Client: This site on a bacterial ketopantoate reductase C-terminal domain mixes greasy helix surfaces with acidic and basic side chains. How can a nanobody cover the former while accommodating the charges?

The target sequence: MAVRVSDDIQAELWEKFVFISALSAACGLARAPIGAVRDAPLGEELIRRAVAEVAAVARARGIALSSSPDRVVERILGLDPALRPSFLLDLERGGPTELDVLSGTVSRLGAEEGVATPVHDTAWTAFSAATVA

The starting nanobody, numbered sequentially rather than by an antibody scheme: QVQLVESGGGLVQAGGSLRLSCAASGRTSDILYSGWFRQAPGKERDIVAAIYWIDGRTYYADSVKGRFTISRDNAKNTVYLQMNSLKPEDTAVYYCNANIFDSRDYELSYSWGQGTQVTVSS

A model of the two together, with the target as the first chain:
């Protein structure tokens, strides 16, 4: 899909989306702050894969990302290790959760573009199943 | 860093229609999604509808599905709520909001408008 209204705003939005959806998926799957995820076995690899998935979806949708996946990973790994994405709790009373908004969007767009997004697929399933309680 | 201004509220008879607008200004690239909430007297503020800025997907509360439509004009940074088949139960102050992620500060927040009154008379 080639046509976008205001390409600069879309590119900026996608840059932020790569960062926040990968961070959300990793911390959401672990139910832990970023430091604990990062330091767990294969934690850095999980983060790297989450970033790569969203970046691939953005590319498939024609978005020219200015930050490389490696730079996004560096930013995530450099966060305050106690950081727990509070946005997992920001959507109030009966609306979609932030994980549905982020990982669910990555999974749906990946499916539309033929891009595999297994980390985000798993995150979306895991969080959706847990919120039944 | 994001300012929201609502307009379009008013008095309308049951069965009528209104269109609310929410103009966003400032760092609008920080917006992940926009939504409409409403607060009836003595009640908490409840979600009505939301639109994701990344892909344009929408969410609706069950009480408004099929009657209300949320949309976005990207060129104007404006989100609309088309409200059809209005009922007295829809009477409330309607608030526009935006969920905002500022990657420079790593902060998540909501920005809210001042609200616009919608009154539906029978």
């Amino acid at each position: 899909m080639a046509v976008r209204v205001s390409d600069d705003i879309q590119a900026e939005l996608w840059e932020k989306f790569v960062f926040i959806s990968a961070l959300s998926a990793a911390c959401g799957l672990a139910r832990a702050p970023i430091g604990a995820v990062r330091d767990a076995p294969l934690g850095e690899e999980l983060i790297r894969r989450a970033v790569a998935e969203v970046a691939a979806v953005a590319r498939a949708r024609g978005i020219a990302l200015s930050s490389s996946p490696d730079r996004v990973v560096e930013r995530i790994l450099g966060l305050d290790p106690a950081l727990r994405p509070s946005f997992l709790l920001d959507l109030e009373r009966g609306g979609p959760t932030e994980l549905d908004v982020l990982s669910g969007t990555v999974s749906r767009l990946g499916a539309e573009e033929g891009v595999a997004t297994p980390v985000h697929d798993t995150a979306w399933t895991a969080f959706s199943a847990a919120t039944v309680a | 860093q994001v300012q929201l201004v609502e307009s379009g509220g008013g008095l309308v008879q049951a069965g009528g229609s209104l269109r609310l607008s929410c103009a966003a200004s400032g760092r609008t690239s920080d917006i992940l999604y926009s939504g409409w909430f409403r607060q009836a007297p003595g009640k908490e503020r409840d979600i009505v509808a939301a639109i994701y800025w990344i892909d344009g997907r929408t969410y609706y509360a069950d009480s408004v599905k099929g009657r209300f439509t949320i949309s976005r004009d990207n060129a104007k940074n404006t989100v609309y709520l088309q409200m059809n088949s209005l009922k007295p139960e829809d009477t409330a102050v309607y608030y526009c909001n935006a969920n905002i992620f500022d990657s420079r500060d790593y902060e998540l927040s909501y920005s809210w408008g001042q609200g616009t009154q919608v009154t539906v008379s029978s």

Consultant: All structures and binding effects here are computed, not measured, and may be mistaken.

Client: What does D30Y/Y59V/L108F do, across the binder's three CDR loops?

Consultant: It scores far below the start. No reliable pose emerges. Originally, D30 forms a salt bridge with target K16, Y59 lies against target G95 and P96 and hydrogen-bonds to the G94 backbone, and L108 grazes target S86. Losing those polar bonds may hurt, but the edits cannot be judged separately.

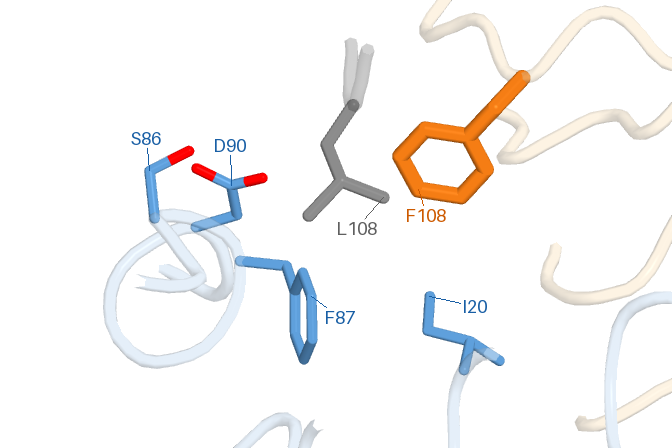
L108F overlaid on the earlier pose near target I20, S86 and D90, with the old side chain gray, the new one orange and target residues blue. The close-ups each come from a single predicted structure, whose polar contacts are dashed; some don't hold up in repeat predictions, and the text doesn't count them.

Client: And L108I alone, in CDR3?

Consultant: It is predicted to be neutral. Isoleucine rests against target E98 instead of grazing S86, and binder I47 gains contact with target G94, without apparent benefit. The start stays.

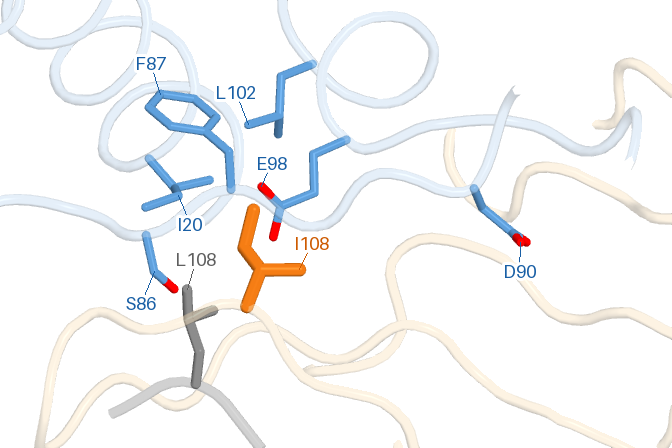
L108I near target S86, E98 and L102.

Client: What about Y110D, also in CDR3?

Consultant: The prediction is level with the start, which we keep. Tyrosine touches target D90 and bonds to its backbone, whereas aspartate sits near the like charge of target E98. Binder Y59 loses its hydrogen bond, but new contacts from L108 to target I20 and S86 may compensate.

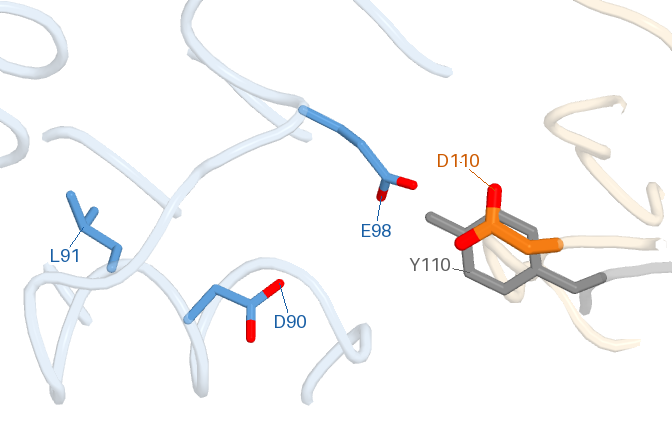
Y110D near target D90 and E98.

Client: How does Y52S/F101L/L108Y fare?

Consultant: It comes out behind in the prediction, with no dependable placement. In the start, CDR2's Y52 covers target P96 and V101, and CDR3's F101 covers target F19 and I20. Smaller side chains plausibly leave these surfaces exposed, though L108Y could also contribute.

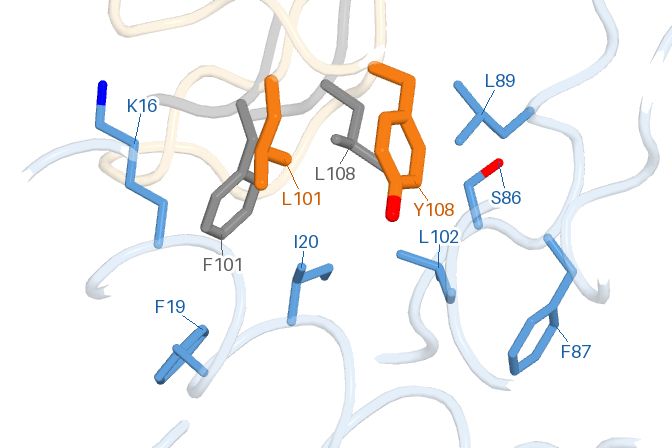
L108Y and F101L near target F19, I20 and L102.

Client: What about N99K in CDR3?

Consultant: The modelled interface improves. Asparagine has no lasting partner, while the longer, positive lysine forms a salt bridge with target E98, which probably explains the gain. This becomes the best design so far.

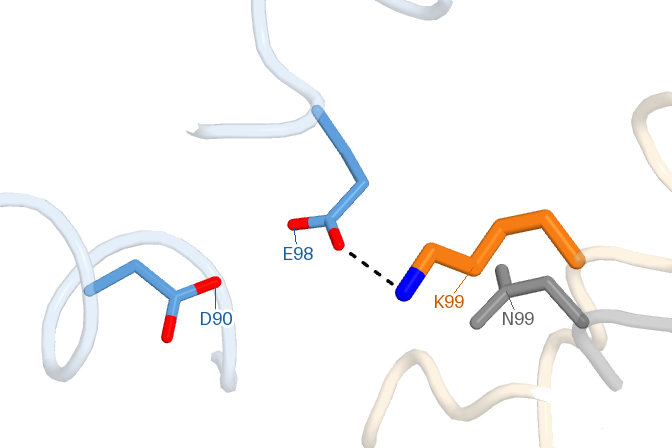
N99K near target D90 and E98.

Client: Adding S29M in CDR1?

Consultant: That is predicted to be neutral and is not kept. Methionine retains contact with target E12 but loses serine's hydrogen bonds to E12 and K16. Binder R57 gains one to target T105, perhaps offsetting the loss.

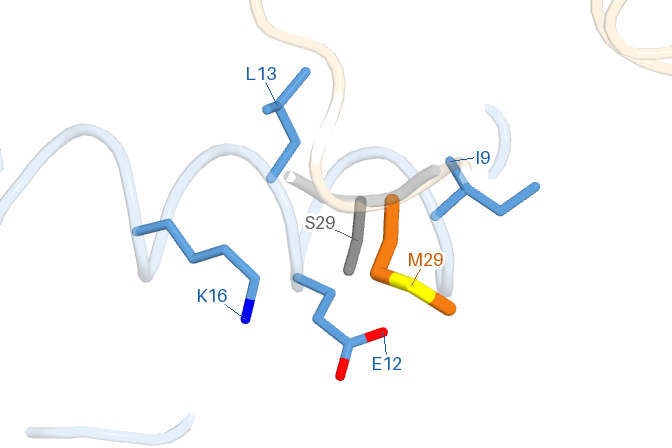
S29M near target E12 and K16.

Client: And L108I with K99 present?

Consultant: It scores below the best design so far. Leucine now nestles against target E98 and L102, while isoleucine touches I20 and E98. Losing L102, a contact absent from the start, may explain why the same edit is neutral there and costly here.

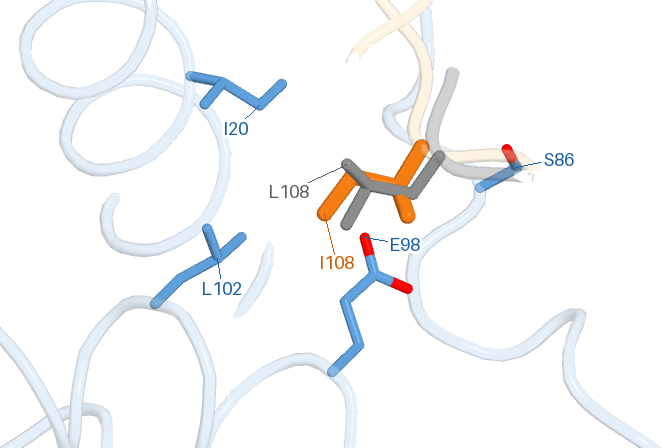
L108I near target I20, E98 and L102.

Client: What does R57Y do in CDR2?

Consultant: It is predicted to be beneficial. Both side chains lie against target R108, but tyrosine does so without a competing positive charge, and binder D55 gains a salt bridge to R108. Relieved repulsion is the likely reason. Y57 joins K99 in the best design so far.

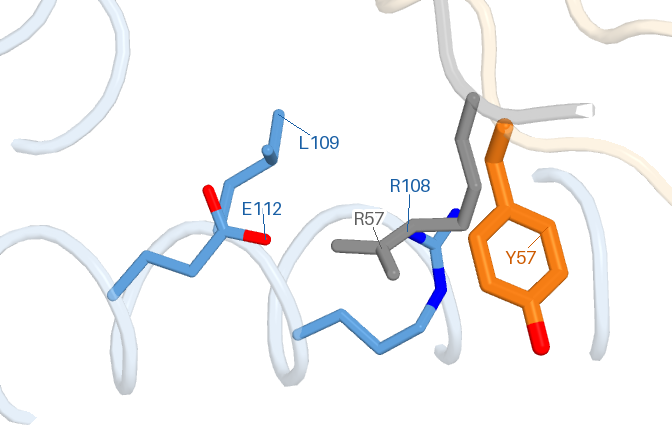
R57Y near target R108 and L109.

Client: And Y106A in CDR3?

Consultant: The predicted result is essentially unchanged, so Y106 stays. Tyrosine touches target F19, L79 and L83, alanine only L83, and binder Y110 loses its contacts with target D90. The large ring seems dispensable, though the contacts don't show why.

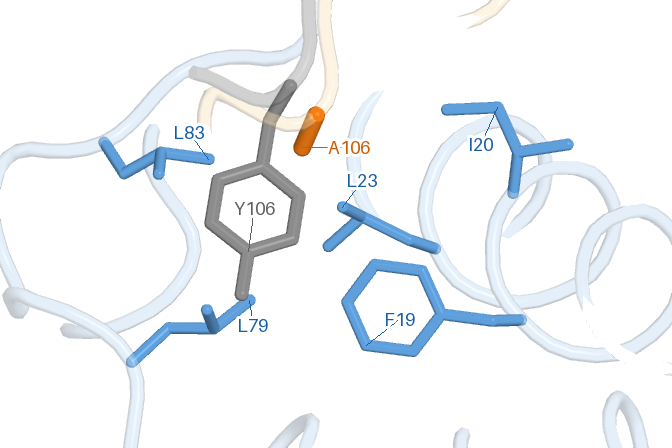
Y106A near target F19, L79 and L83.

Client: How about Y33H in CDR1?

Consultant: The modelled interface deteriorates. Tyrosine here hydrogen-bonds to target D90 and covers V101, whereas histidine bonds to target E98 instead. Binder I47 and Y52 also lose contacts with the target's G94 to P96 loop, which apparently outweighs new bonds from binder E107 to target S86.

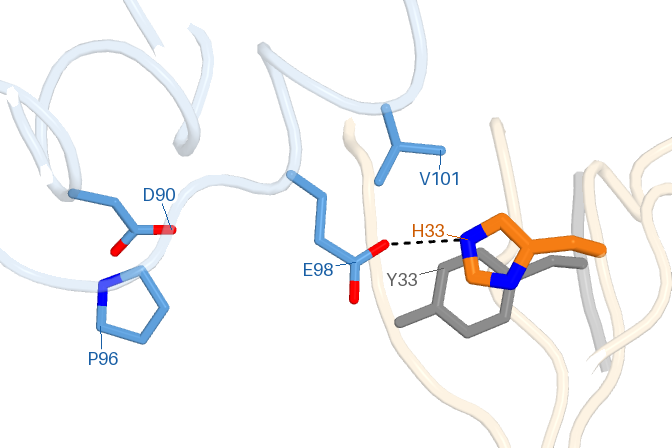
Y33H near target D90, E98 and V101.

Client: What happens with W53I/K99I/Y110N, spanning CDR2 and CDR3?

Consultant: It falls far behind in the prediction. I53 sits more firmly against target L13 than tryptophan does, but I99 lacks even lysine's now faint contact with target E98, and N110 only brushes target D90, losing tyrosine's hydrogen bond. Binder S29 also lets go of target E12. Poorer pairing with the acids may matter, but no edit is isolated.

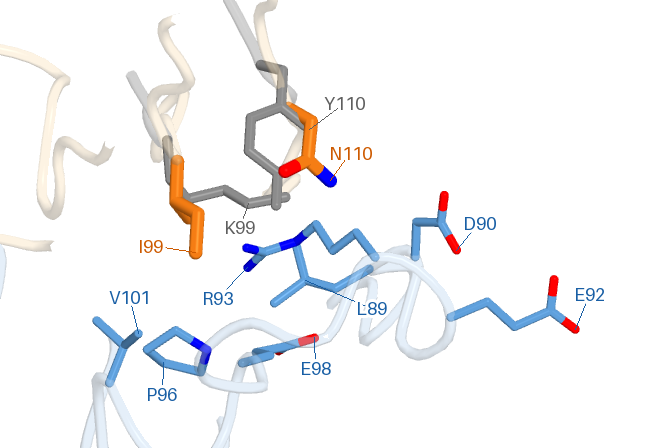
Y110N and K99I near target D90 and E98.

Client: And Y33R?

Consultant: It is predicted to be deleterious. Arginine forms a salt bridge with target E98 but gives up tyrosine's contacts with D90 and V101. Binder Y52, Y59 and Y110 also lose contacts along the target loop. As with histidine, reaching E98 seems a poor exchange for tyrosine's fit.

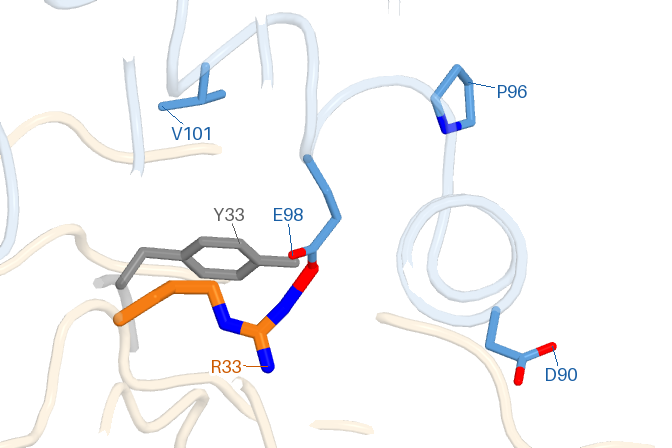
Y33R near target D90, E98 and V101.

Client: What about I54H in CDR2?

Consultant: It scores far below the best design so far, and its position on the target is uncertain. Isoleucine tucks against target L13, W14 and F17 while its backbone bonds to Q10. A flat, polar ring probably suits that greasy patch badly.

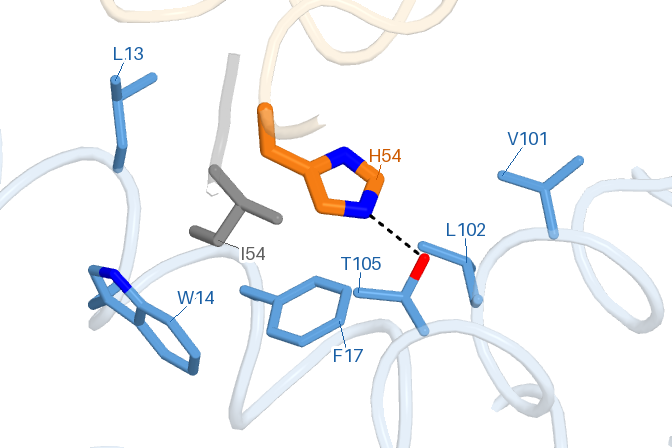
I54H near target L13, W14 and F17.

Client: And D55R/F101D/Y110W, in CDR2 and CDR3?

Consultant: The modelled interface deteriorates sharply, leaving no trustworthy pose. D55 pairs with target R108 and touches L109, so arginine could bring repulsion. F101D puts a charge where a ring meets target K16, F19 and I20, and Y110W replaces a partner of target D90. Any of these might be responsible.

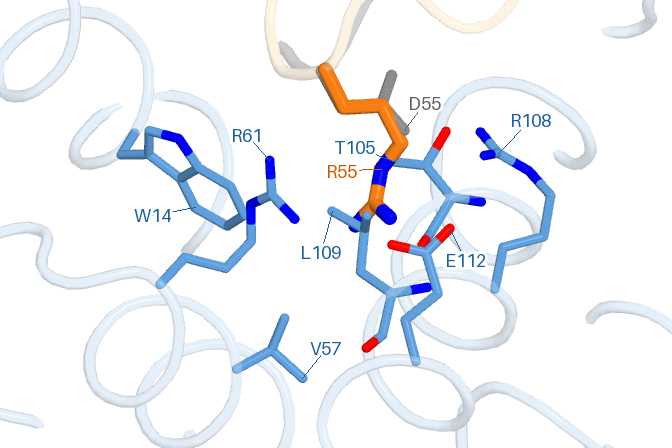
D55R overlaid on the earlier pose near target R108 and L109.

Client: What does D105R/Y106A/E107S do in CDR3?

Consultant: It comes out ahead in the prediction and is carried forward. D105 and E107 have no stable partners, while R105 just grazes target L83 and S107 target I20. A106 keeps target F19 and L83 but loses L79, and binder L108 gains contact with target L102. Since Y106A alone is neutral, removing the two acids may help the loop settle, but the credit belongs to the combination.

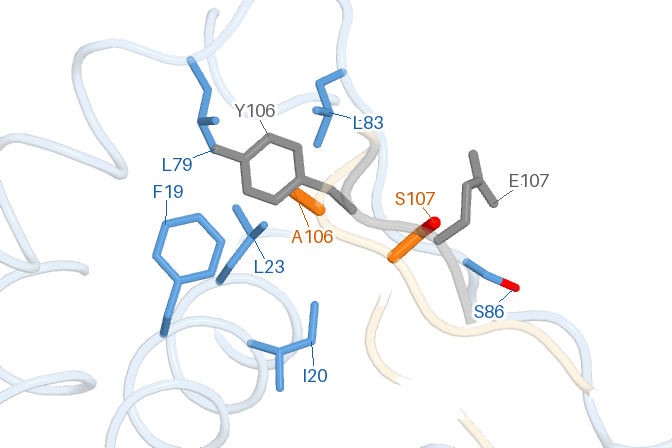
Y106A and E107S near target F19, I20 and L83.

Client: And Y57R on that background?

Consultant: It scores below the best design so far, so Y57 stays. Arginine still touches target R108 but restores the like charge, and binder F37, I47 and Y52 lose contacts with target E92, G95 and P96, respectively. This supports the repulsion reading.

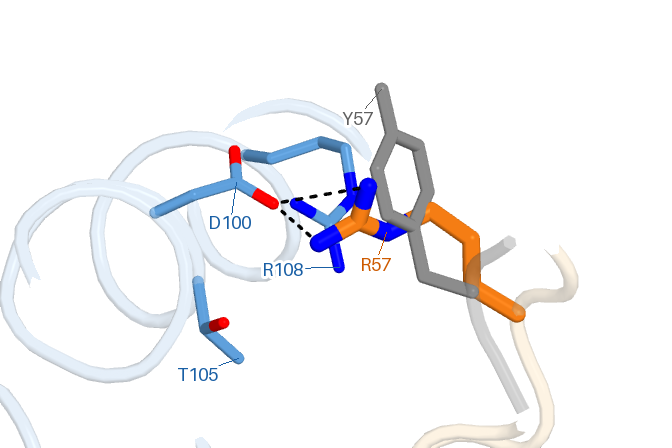
Y57R near target T105 and R108.

Client: Which design is best overall?

Consultant: The one carrying R57Y/N99K/D105R/Y106A/E107S. It scores far above the start, with moderate confidence in its predicted interface.

Its sequence: QVQLVESGGGLVQAGGSLRLSCAASGRTSDILYSGWFRQAPGKERDIVAAIYWIDGYTYYADSVKGRFTISRDNAKNTVYLQMNSLKPEDTAVYYCNAKIFDSRRASLSYSWGQGTQVTVSS

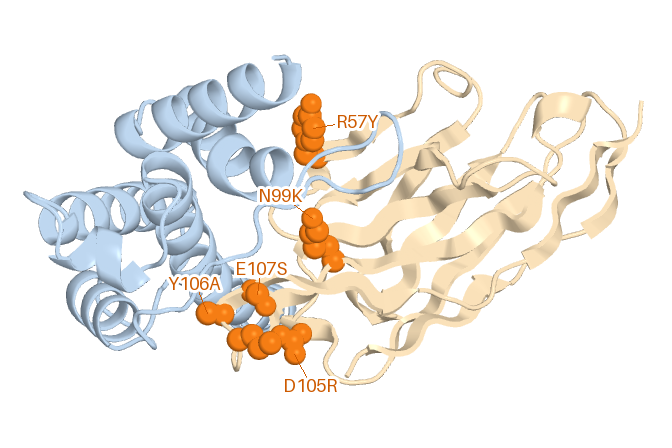
The final complex, with the target pale blue, the binder pale orange and side chains that differ from the start as orange spheres.

Client: So what does this target want from a binder?

Consultant: The predictions favor hydrophobic cover for its helices: binder I54 against target L13, W14 and F17, and binder L108 against target I20 and L102. Binder F101 covers target F19 and I20, and Y52 and Y59 line the target loop around P96, though these are only edited in combination. Tyrosine is preferred at binder position 33, beside target V101.

They also favor matched charges. Binder K99 faces the target's acids, pairing with D90 in the final model, while D55 and an uncharged Y57 meet target R108. CDR3 does well with R105, A106 and S107 together, and binder positions 29 and 110 each tolerate a substitution. Avoid histidine at binder position 54, histidine or arginine at 33, arginine at 57, and isoleucine at 108 once leucine reaches target L102.